Researcher: The starting design is an antibody Fv against a DUF1508 domain-containing protein from Streptomyces.

Target: MTVTKDVDGADGGERPDTSGARCRIDVDADGAYSWRVVAQNGRVVAVSARPYGEYGHCRSAFETLCRDHAELAGAVQHTAGGNGWMWLLRDAAGGVVAVSARPYERHSTCRAAWQRFRALLTDMVEVTGSCP

Starting design: VH: QVQLQESGPGLVKPSETLSLTCTVSGGFSIKDYYSWVRQPPGKGLEWIGYIYNGGNTYYNPSLKSRLTISVDMSKSQFSLTLSSATAADTAVYYCARGSANLPFFALDYWGQGTLVTVSS VL: DIVMTQSPLSLPVTPGEPASISCRSSQSPPDGYRFNYLAWYLQKPGQSPQLLIYLNLLRASGVPDRFSGSGSGTDFTLKISRVEAEDVGVYYCMQQRYKSFTFGQGTRLEIK

Backbone model:
Amino acid sequence: MTVTKDVDGADGGERPDTSGARCRIDVDADGAYSWRVVAQNGRVVAVSARPYGEYGHCRSAFETLCRDHAELAGAVQHTAGGNGWMWLLRDAAGGVVAVSARPYERHSTCRAAWQRFRALLTDMVEVTGSCP
Amino acid sequence: QVQLQESGPGLVKPSETLSLTCTVSGGFSIKDYYSWVRQPPGKGLEWIGYIYNGGNTYYNPSLKSRLTISVDMSKSQFSLTLSSATAADTAVYYCARGSANLPFFALDYWGQGTLVTVSS
Amino acid sequence: DIVMTQSPLSLPVTPGEPASISCRSSQSPPDGYRFNYLAWYLQKPGQSPQLLIYLNLLRASGVPDRFSGSGSGTDFTLKISRVEAEDVGVYYCMQQRYKSFTFGQGTRLEIK
Repeated sequence: MTVTKDVDGADGGERPDTSGARCRIDVDADGAYSWRVVAQNGRVVAVSARPYGEYGHCRSAFETLCRDHAELAGAVQHTAGGNGWMWLLRDAAGGVVAVSARPYERHSTCRAAWQRFRALLTDMVEVTGSCP
Repeated sequence: QVQLQESGPGLVKPSETLSLTCTVSGGFSIKDYYSWVRQPPGKGLEWIGYIYNGGNTYYNPSLKSRLTISVDMSKSQFSLTLSSATAADTAVYYCARGSANLPFFALDYWGQGTLVTVSS
Repeated sequence: DIVMTQSPLSLPVTPGEPASISCRSSQSPPDGYRFNYLAWYLQKPGQSPQLLIYLNLLRASGVPDRFSGSGSGTDFTLKISRVEAEDVGVYYCMQQRYKSFTFGQGTRLEIK
């Protein structure tokens, strides 16, 4: 059983966010919450590196990610089995807070995806005043 | 660096309580996952349970009715008790940590294991 | 509850040859998004388990590049491109859910 709440929807009826990206929080059958960022084209680009036991904890983790985006370090890591790449996002303490939603075929594409994700975080903070 | 060490009695009588403590050195955090895993002699690994966020516990359903996992943050320790022990509880018991430095689904540090024998 | 089924349970290999270990989950991944919350562990003789692969795809620090993970959905594979004598031991897959971790029954890799 999964319940989804759209954290990007604070503006109801207002002009859509120009970035088109939004954070969605889902719950799975075990009661575990996770966030994901969905780009304008509907593609999931990033997911939380860990589940959360409560909606509020998951939302706060995403909001902290957005507020602290400048302190986040991205690393591109080669996958062994798919001949591809993934990015991992670490906070200042070295903990993994986000991962790419999928592997990429090329290192350059993966790096660009990380850079685009950082831009989405910046845009979401500045457009909404706080991360949803 | 992080090290985990199991301690407790190596021999437990049937019907008594099996008790173990894991001491974590080199960094103990409420953001990490602290697990117990056991391995009966000659058999595979069986997850027992974990504790997260300083107190939230999750147990293997087959053991849940007899099982308690707790944490003492001030001592950097987490503990296991398993009541009403039987010979089926004879195993090597490992404590293990899931580090915030890896995504949730990875146990990156393991203790050396301690054999607990349940026997009269 | 999830059941993780490994095959083969015993795998004799000549050094230098490849090895492949299969792991099947009785259930799809918890959230259905791209990643399989699956890890692989090696328990060398007389030692504690050590992490090899996490997120089905990524090698843990210090793990040689001859180890790789693949698969999706309910079917996963650990491959060793060229087995070395130090690779002897029992390999376990593990699927993680928020409330539980589930190990496969193990695959014993031996040198013939």

How does it sit?

Modeller: Every structure and binding outcome here is a computer prediction, with nothing measured at the bench. Numbering runs sequentially along each chain, not by an antibody scheme. Heavy-chain CDR-H3 hydrogen-bonds to target A49, R90 and V96. In the light chain, CDR-L1 lies against the target around V47 and M86, CDR-L2 covers target Q77, T79 and A80, and CDR-L3 reaches target D30 and P51 to G53.

Researcher: The first step makes two changes, K to R at heavy-chain position 31 in CDR-H1 and D to P at light-chain position 31 in CDR-L1. Neither old residue has a steady contact. Is this variant going to bind worse?

Modeller: No, it is predicted to bind better, and becomes the parent sequence. Heavy-chain R31 forms a salt bridge with target D91 and a hydrogen bond to the backbone of target A93. Light-chain P31 rests against target D26, and its backbone hydrogen-bonds to target R36. Arginine's reach and proline's stiffness could both help, but this step cannot separate them.

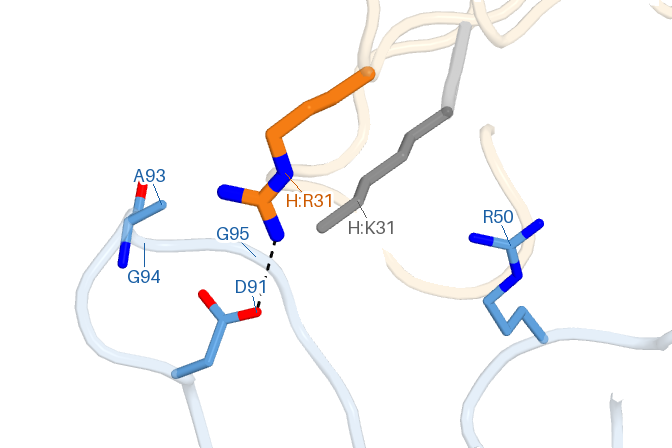
K to R at heavy-chain position 31 near target D91 and A93, with the old side chain gray, the new one orange and target residues blue. In every panel, a dashed line is a polar contact in that particular model; some don't hold up in repeat predictions, and the text doesn't count them.

Researcher: Next is R to N at heavy-chain position 31, where arginine holds target D91 and A93. Should it go into affinity maturation?

Modeller: No; predicted binding falls sharply, and no reliable pose emerges. Asparagine is short and neutral, so it presumably cannot replace the salt bridge.

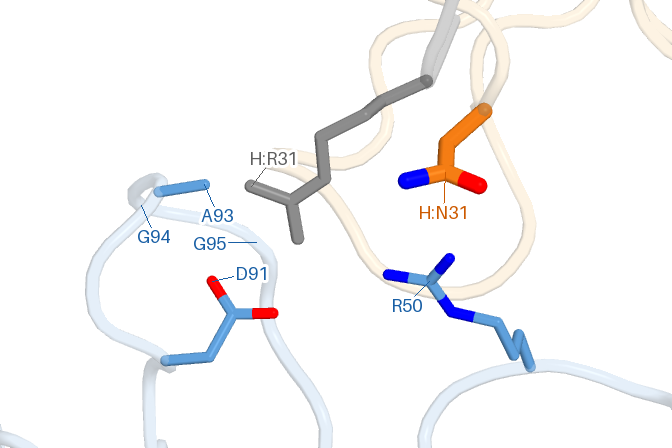
R to N at heavy-chain position 31, near target D91 and A93.

Researcher: Take R to K at that position with F to D at heavy-chain position 104. F104, in CDR-H3, lies along target S48 to P51, sharing a backbone hydrogen bond with A49. Would you expect destabilisation?

Modeller: Yes, the complex is likely much less stable, with no trustworthy pose. Lysine made no steady contact in the starting design, and aspartate removes a broad aromatic surface. Either could be responsible.

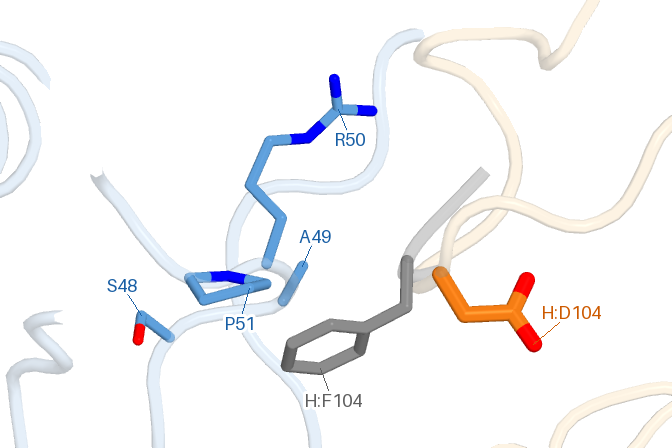
F to D at heavy-chain position 104, beside target S48 to P51.

Researcher: Light-chain Y37, in CDR-L1, only grazes target V47 and S48. For Y to L at position 37, which way does binding move?

Modeller: Upward: predicted binding improves, and this becomes the parent sequence. L37 has no steady contact itself. Heavy-chain Y52 gains a hydrogen bond to target R50, and heavy-chain P103 and light-chain F35 settle against target V99 and V47, respectively, while light-chain P31 loses its bond to target R36. The benefit may come indirectly, through how the loops sit.

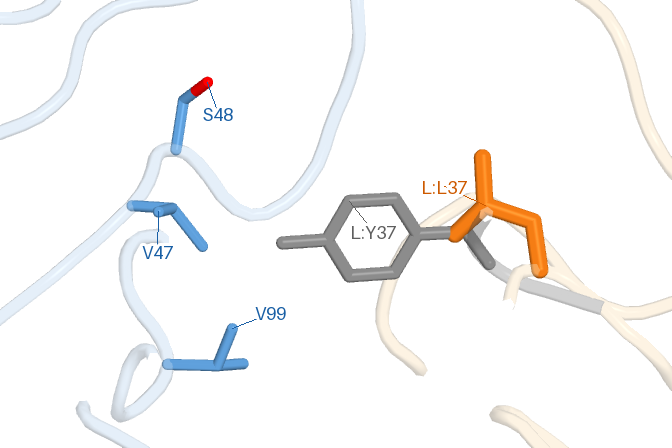
Y to L at light-chain position 37, near target V47, S48 and V99.

Researcher: Now L to K at light-chain position 57 and R to K at light-chain position 97. L57 touches target T79 and M86 and pairs backbones with target A80; R97 forms a salt bridge with target D30. Will this bind worse?

Modeller: Yes, far worse in the prediction, and the pose shifts. K57 has no steady contact, and K97 hardly reaches target D30. A charge may suit leucine's largely nonpolar site poorly, though both changes could contribute.

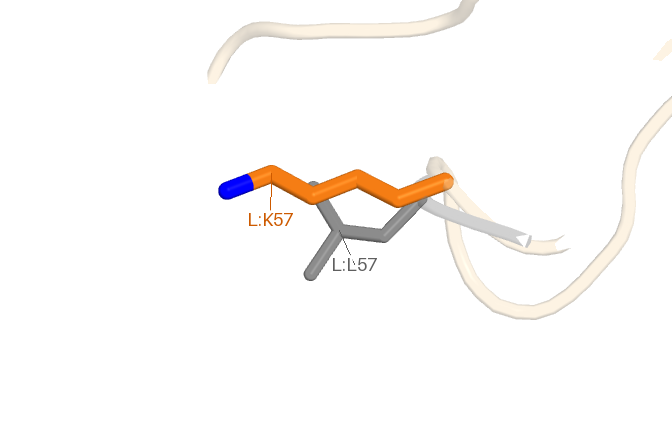
L to K at light-chain position 57, with the old binder laid onto the new pose and no target residue close enough to draw.

Researcher: What about A to T at heavy-chain position 100 with N to Q at 101? Their backbones hydrogen-bond to target V96 and R90, respectively. Are these worth including?

Modeller: Optional; predicted binding is about the same, and the parent sequence stays. Both bonds survive, probably because they use the backbone, although heavy-chain Y52 and F105 lose touch with target R50.

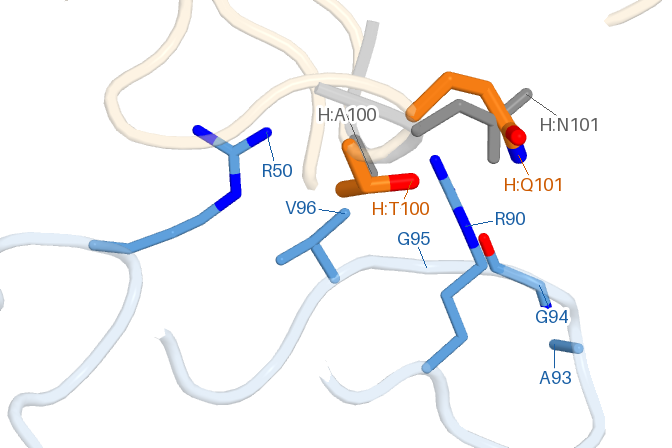
A to T at heavy-chain position 100 and N to Q at 101, near target R90 and V96.

Researcher: Would N to D at heavy-chain position 101, whose backbone bonds to target R90, destabilise the complex?

Modeller: Yes, it is likely destabilised. That bond remains, but light-chain F35 leaves target M86 and light-chain Y98 loses its hydrogen bond to target G53. A negative charge may be unwelcome here, though the local contacts don't show why.

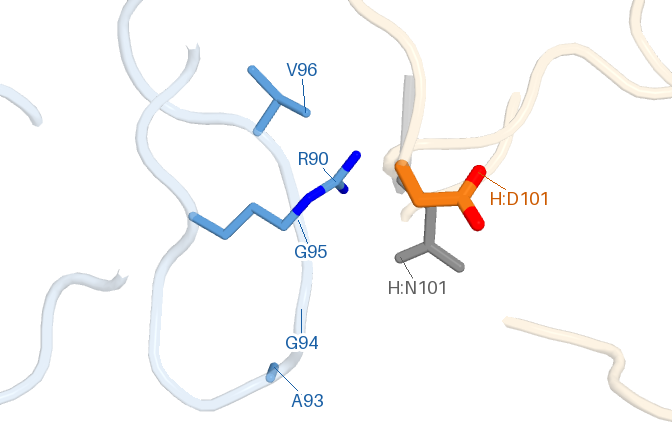
N to D at heavy-chain position 101, near target R90 and A93 to V96.

Researcher: Light-chain Y98, in CDR-L3, lies against target A32 and P51 to G53, hydrogen-bonding to the G53 backbone. Which direction for Y to K at position 98?

Modeller: Downward: predicted binding deteriorates greatly. K98 touches target D28 instead, abandoning that pocket. Lysine probably cannot match the ring's combination of flat packing and a well-placed hydroxyl.

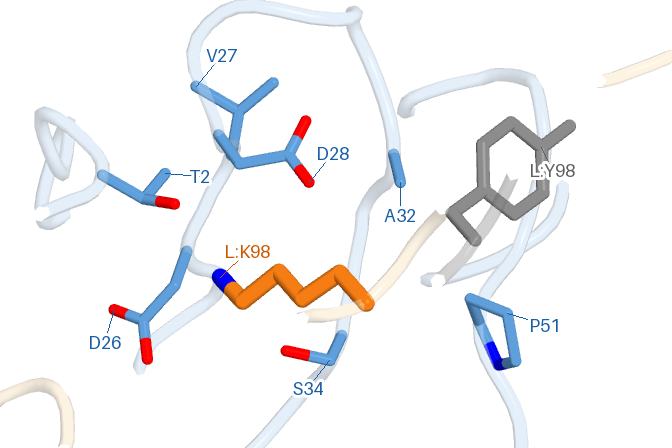
Y to K at light-chain position 98, near target D28, A32 and P51.

Researcher: Is A to T alone at heavy-chain position 100, the backbone partner of target V96, going to bind worse?

Modeller: No, about equally in the prediction, so alanine stays. T100 keeps the bond and touches target R50, while heavy-chain Y52 loses its hydrogen bond there. The gain and loss may cancel.

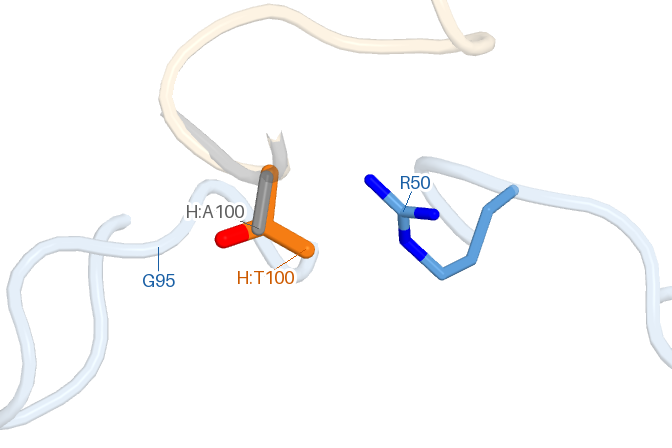
A to T at heavy-chain position 100, near target R50 and G95.

Researcher: Should R to K alone at light-chain position 97, which pairs with target D30, go into maturation?

Modeller: No; it is predicted to undermine binding, even though K97 keeps the salt bridge. The contacts don't explain this, but arginine's flat guanidinium group may grip a carboxylate better.

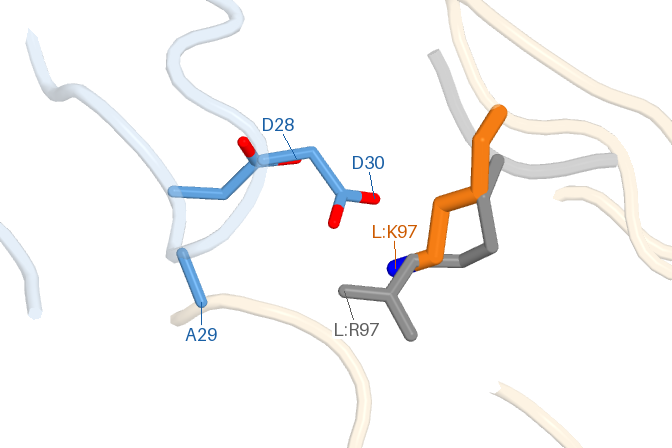
R to K at light-chain position 97, near target D28 to D30.

Researcher: Consider R to S at heavy-chain position 31 with N to D at 101. The old residues bond to target D91 and R90, respectively. Would you expect destabilisation?

Modeller: Yes, probably severe, with no dependable pose. Serine cannot form the salt bridge, and D101 is already unfavorable alone, so both may contribute.

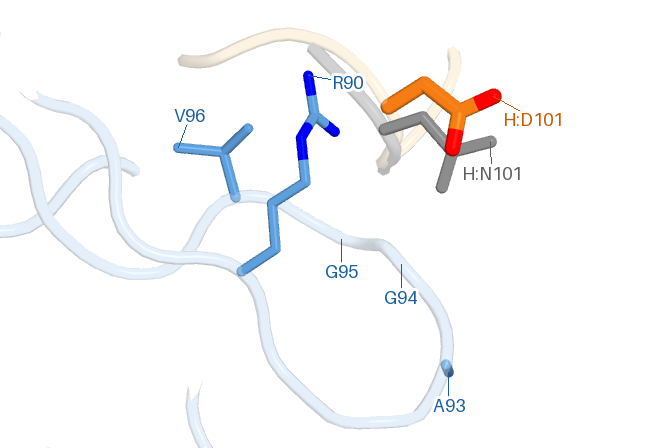
N to D at heavy-chain position 101, near target R90 and V96.

Researcher: Heavy-chain F105, in CDR-H3, rests on target R50. Which way does binding go with F to E at position 105?

Modeller: Steeply downward in the prediction, with no convincing pose. Glutamate could in principle pair with arginine, but the ring's packing, perhaps also its support of the loop, seems to matter more.

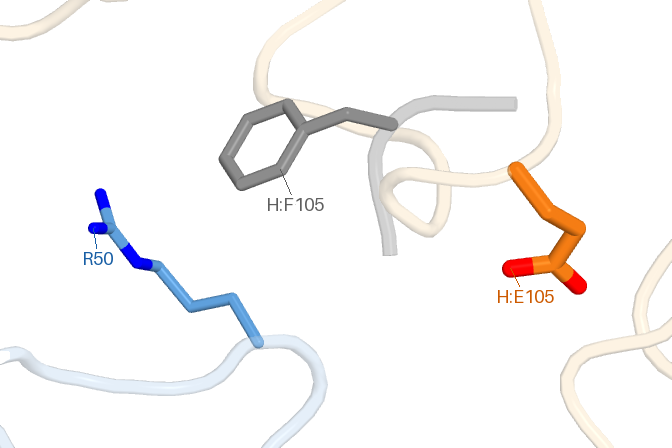
F to E at heavy-chain position 105 beside target R50, with the variant laid onto the earlier design's pose.

Researcher: Heavy-chain F104 covers target A49 to P51 and pairs backbones with A49. Will F to P at position 104 bind worse?

Modeller: Yes, it is predicted to. P104 merely brushes target A49, the hydrogen bond disappears, and heavy-chain P103 leaves target V99. Proline lacks both the aromatic ring and a backbone NH, and new contacts elsewhere apparently don't compensate.

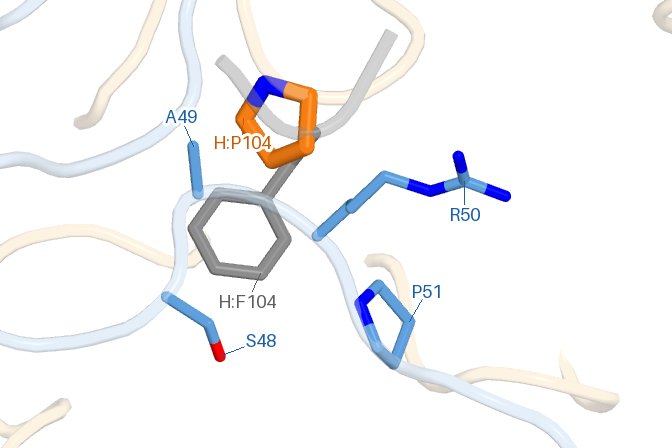
F to P at heavy-chain position 104, beside target S48 to P51.

Researcher: Light-chain L58, in CDR-L2, sits against target Q77 and T79. Should L to Y at position 58 be included?

Modeller: No; predicted binding is far weaker. The binder adopts another pose, with Y58 just skimming target V96. Tyrosine may be too bulky for leucine's site.

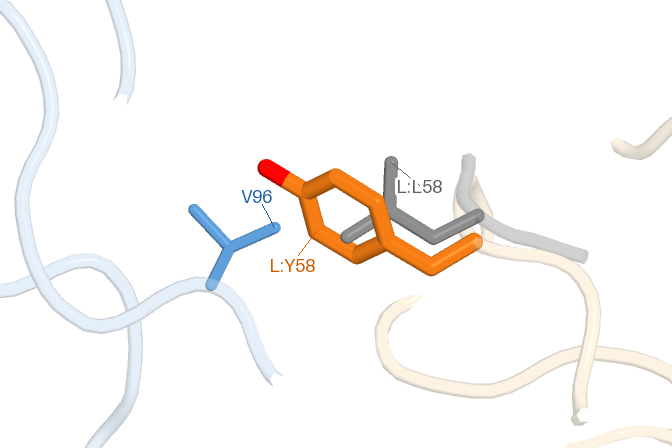
L to Y at light-chain position 58 near target V96, with the old binder laid onto the new pose.

Researcher: Light-chain L37 has no steady target contact. Would L to F at position 37 destabilise the complex?

Modeller: No, the complex is likely stabilised, and the change is kept. F37 has no steady contact either. Light-chain P31 gains contact with target D26 and light-chain Y33 hydrogen-bonds to the backbone of target S48, while light-chain F35 leaves target V47, M86 and V99. As both leucine and phenylalanine improve on tyrosine, a nonpolar side chain without the hydroxyl may position CDR-L1 better.

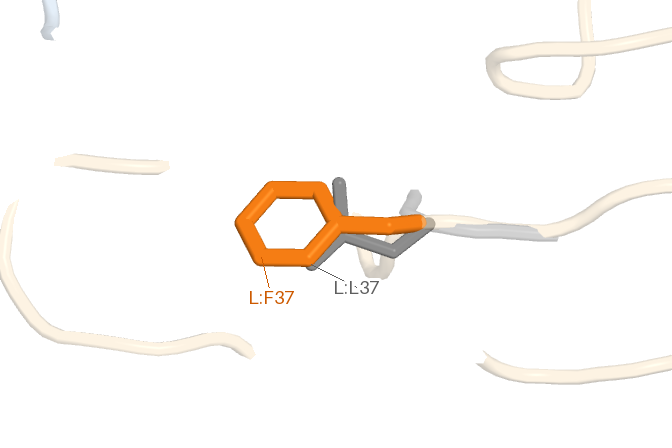
L to F at light-chain position 37, with no target residue close enough to draw.

Researcher: Which design is best overall?

Modeller: This one, carrying heavy-chain R31 and light-chain P31 and F37. Its modelled interface is confident, and its predicted binding is far better than the starting design's.

Final design: VH: QVQLQESGPGLVKPSETLSLTCTVSGGFSIRDYYSWVRQPPGKGLEWIGYIYNGGNTYYNPSLKSRLTISVDMSKSQFSLTLSSATAADTAVYYCARGSANLPFFALDYWGQGTLVTVSS VL: DIVMTQSPLSLPVTPGEPASISCRSSQSPPPGYRFNFLAWYLQKPGQSPQLLIYLNLLRASGVPDRFSGSGSGTDFTLKISRVEAEDVGVYYCMQQRYKSFTFGQGTRLEIK

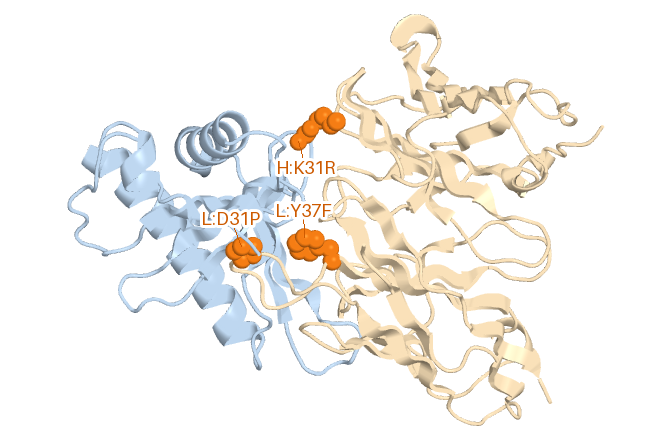
The whole final complex, with the target pale blue, the binder pale orange and side chains that differ from the start as orange spheres.

Researcher: What does this target want from a binder?

Modeller: The predictions favor arginines at heavy-chain 31 and light-chain 97, facing target D91 and D30. They favor aromatic rings at heavy-chain 104 and 105 and light-chain 98, along target A49 to G53, and leucines at light-chain 57 and 58, around target Q77 to A80. Heavy-chain 100 and 101 bond through their backbones and tolerate modest, neutral changes. In CDR-L1, phenylalanine does best of the residues tried at light-chain 37, and proline at light-chain 31 adds contact, though its own benefit is never isolated. They argue against shortening either arginine, replacing those rings with charged residues, and introducing aspartate at heavy-chain 101, proline at heavy-chain 104 or tyrosine at light-chain 58.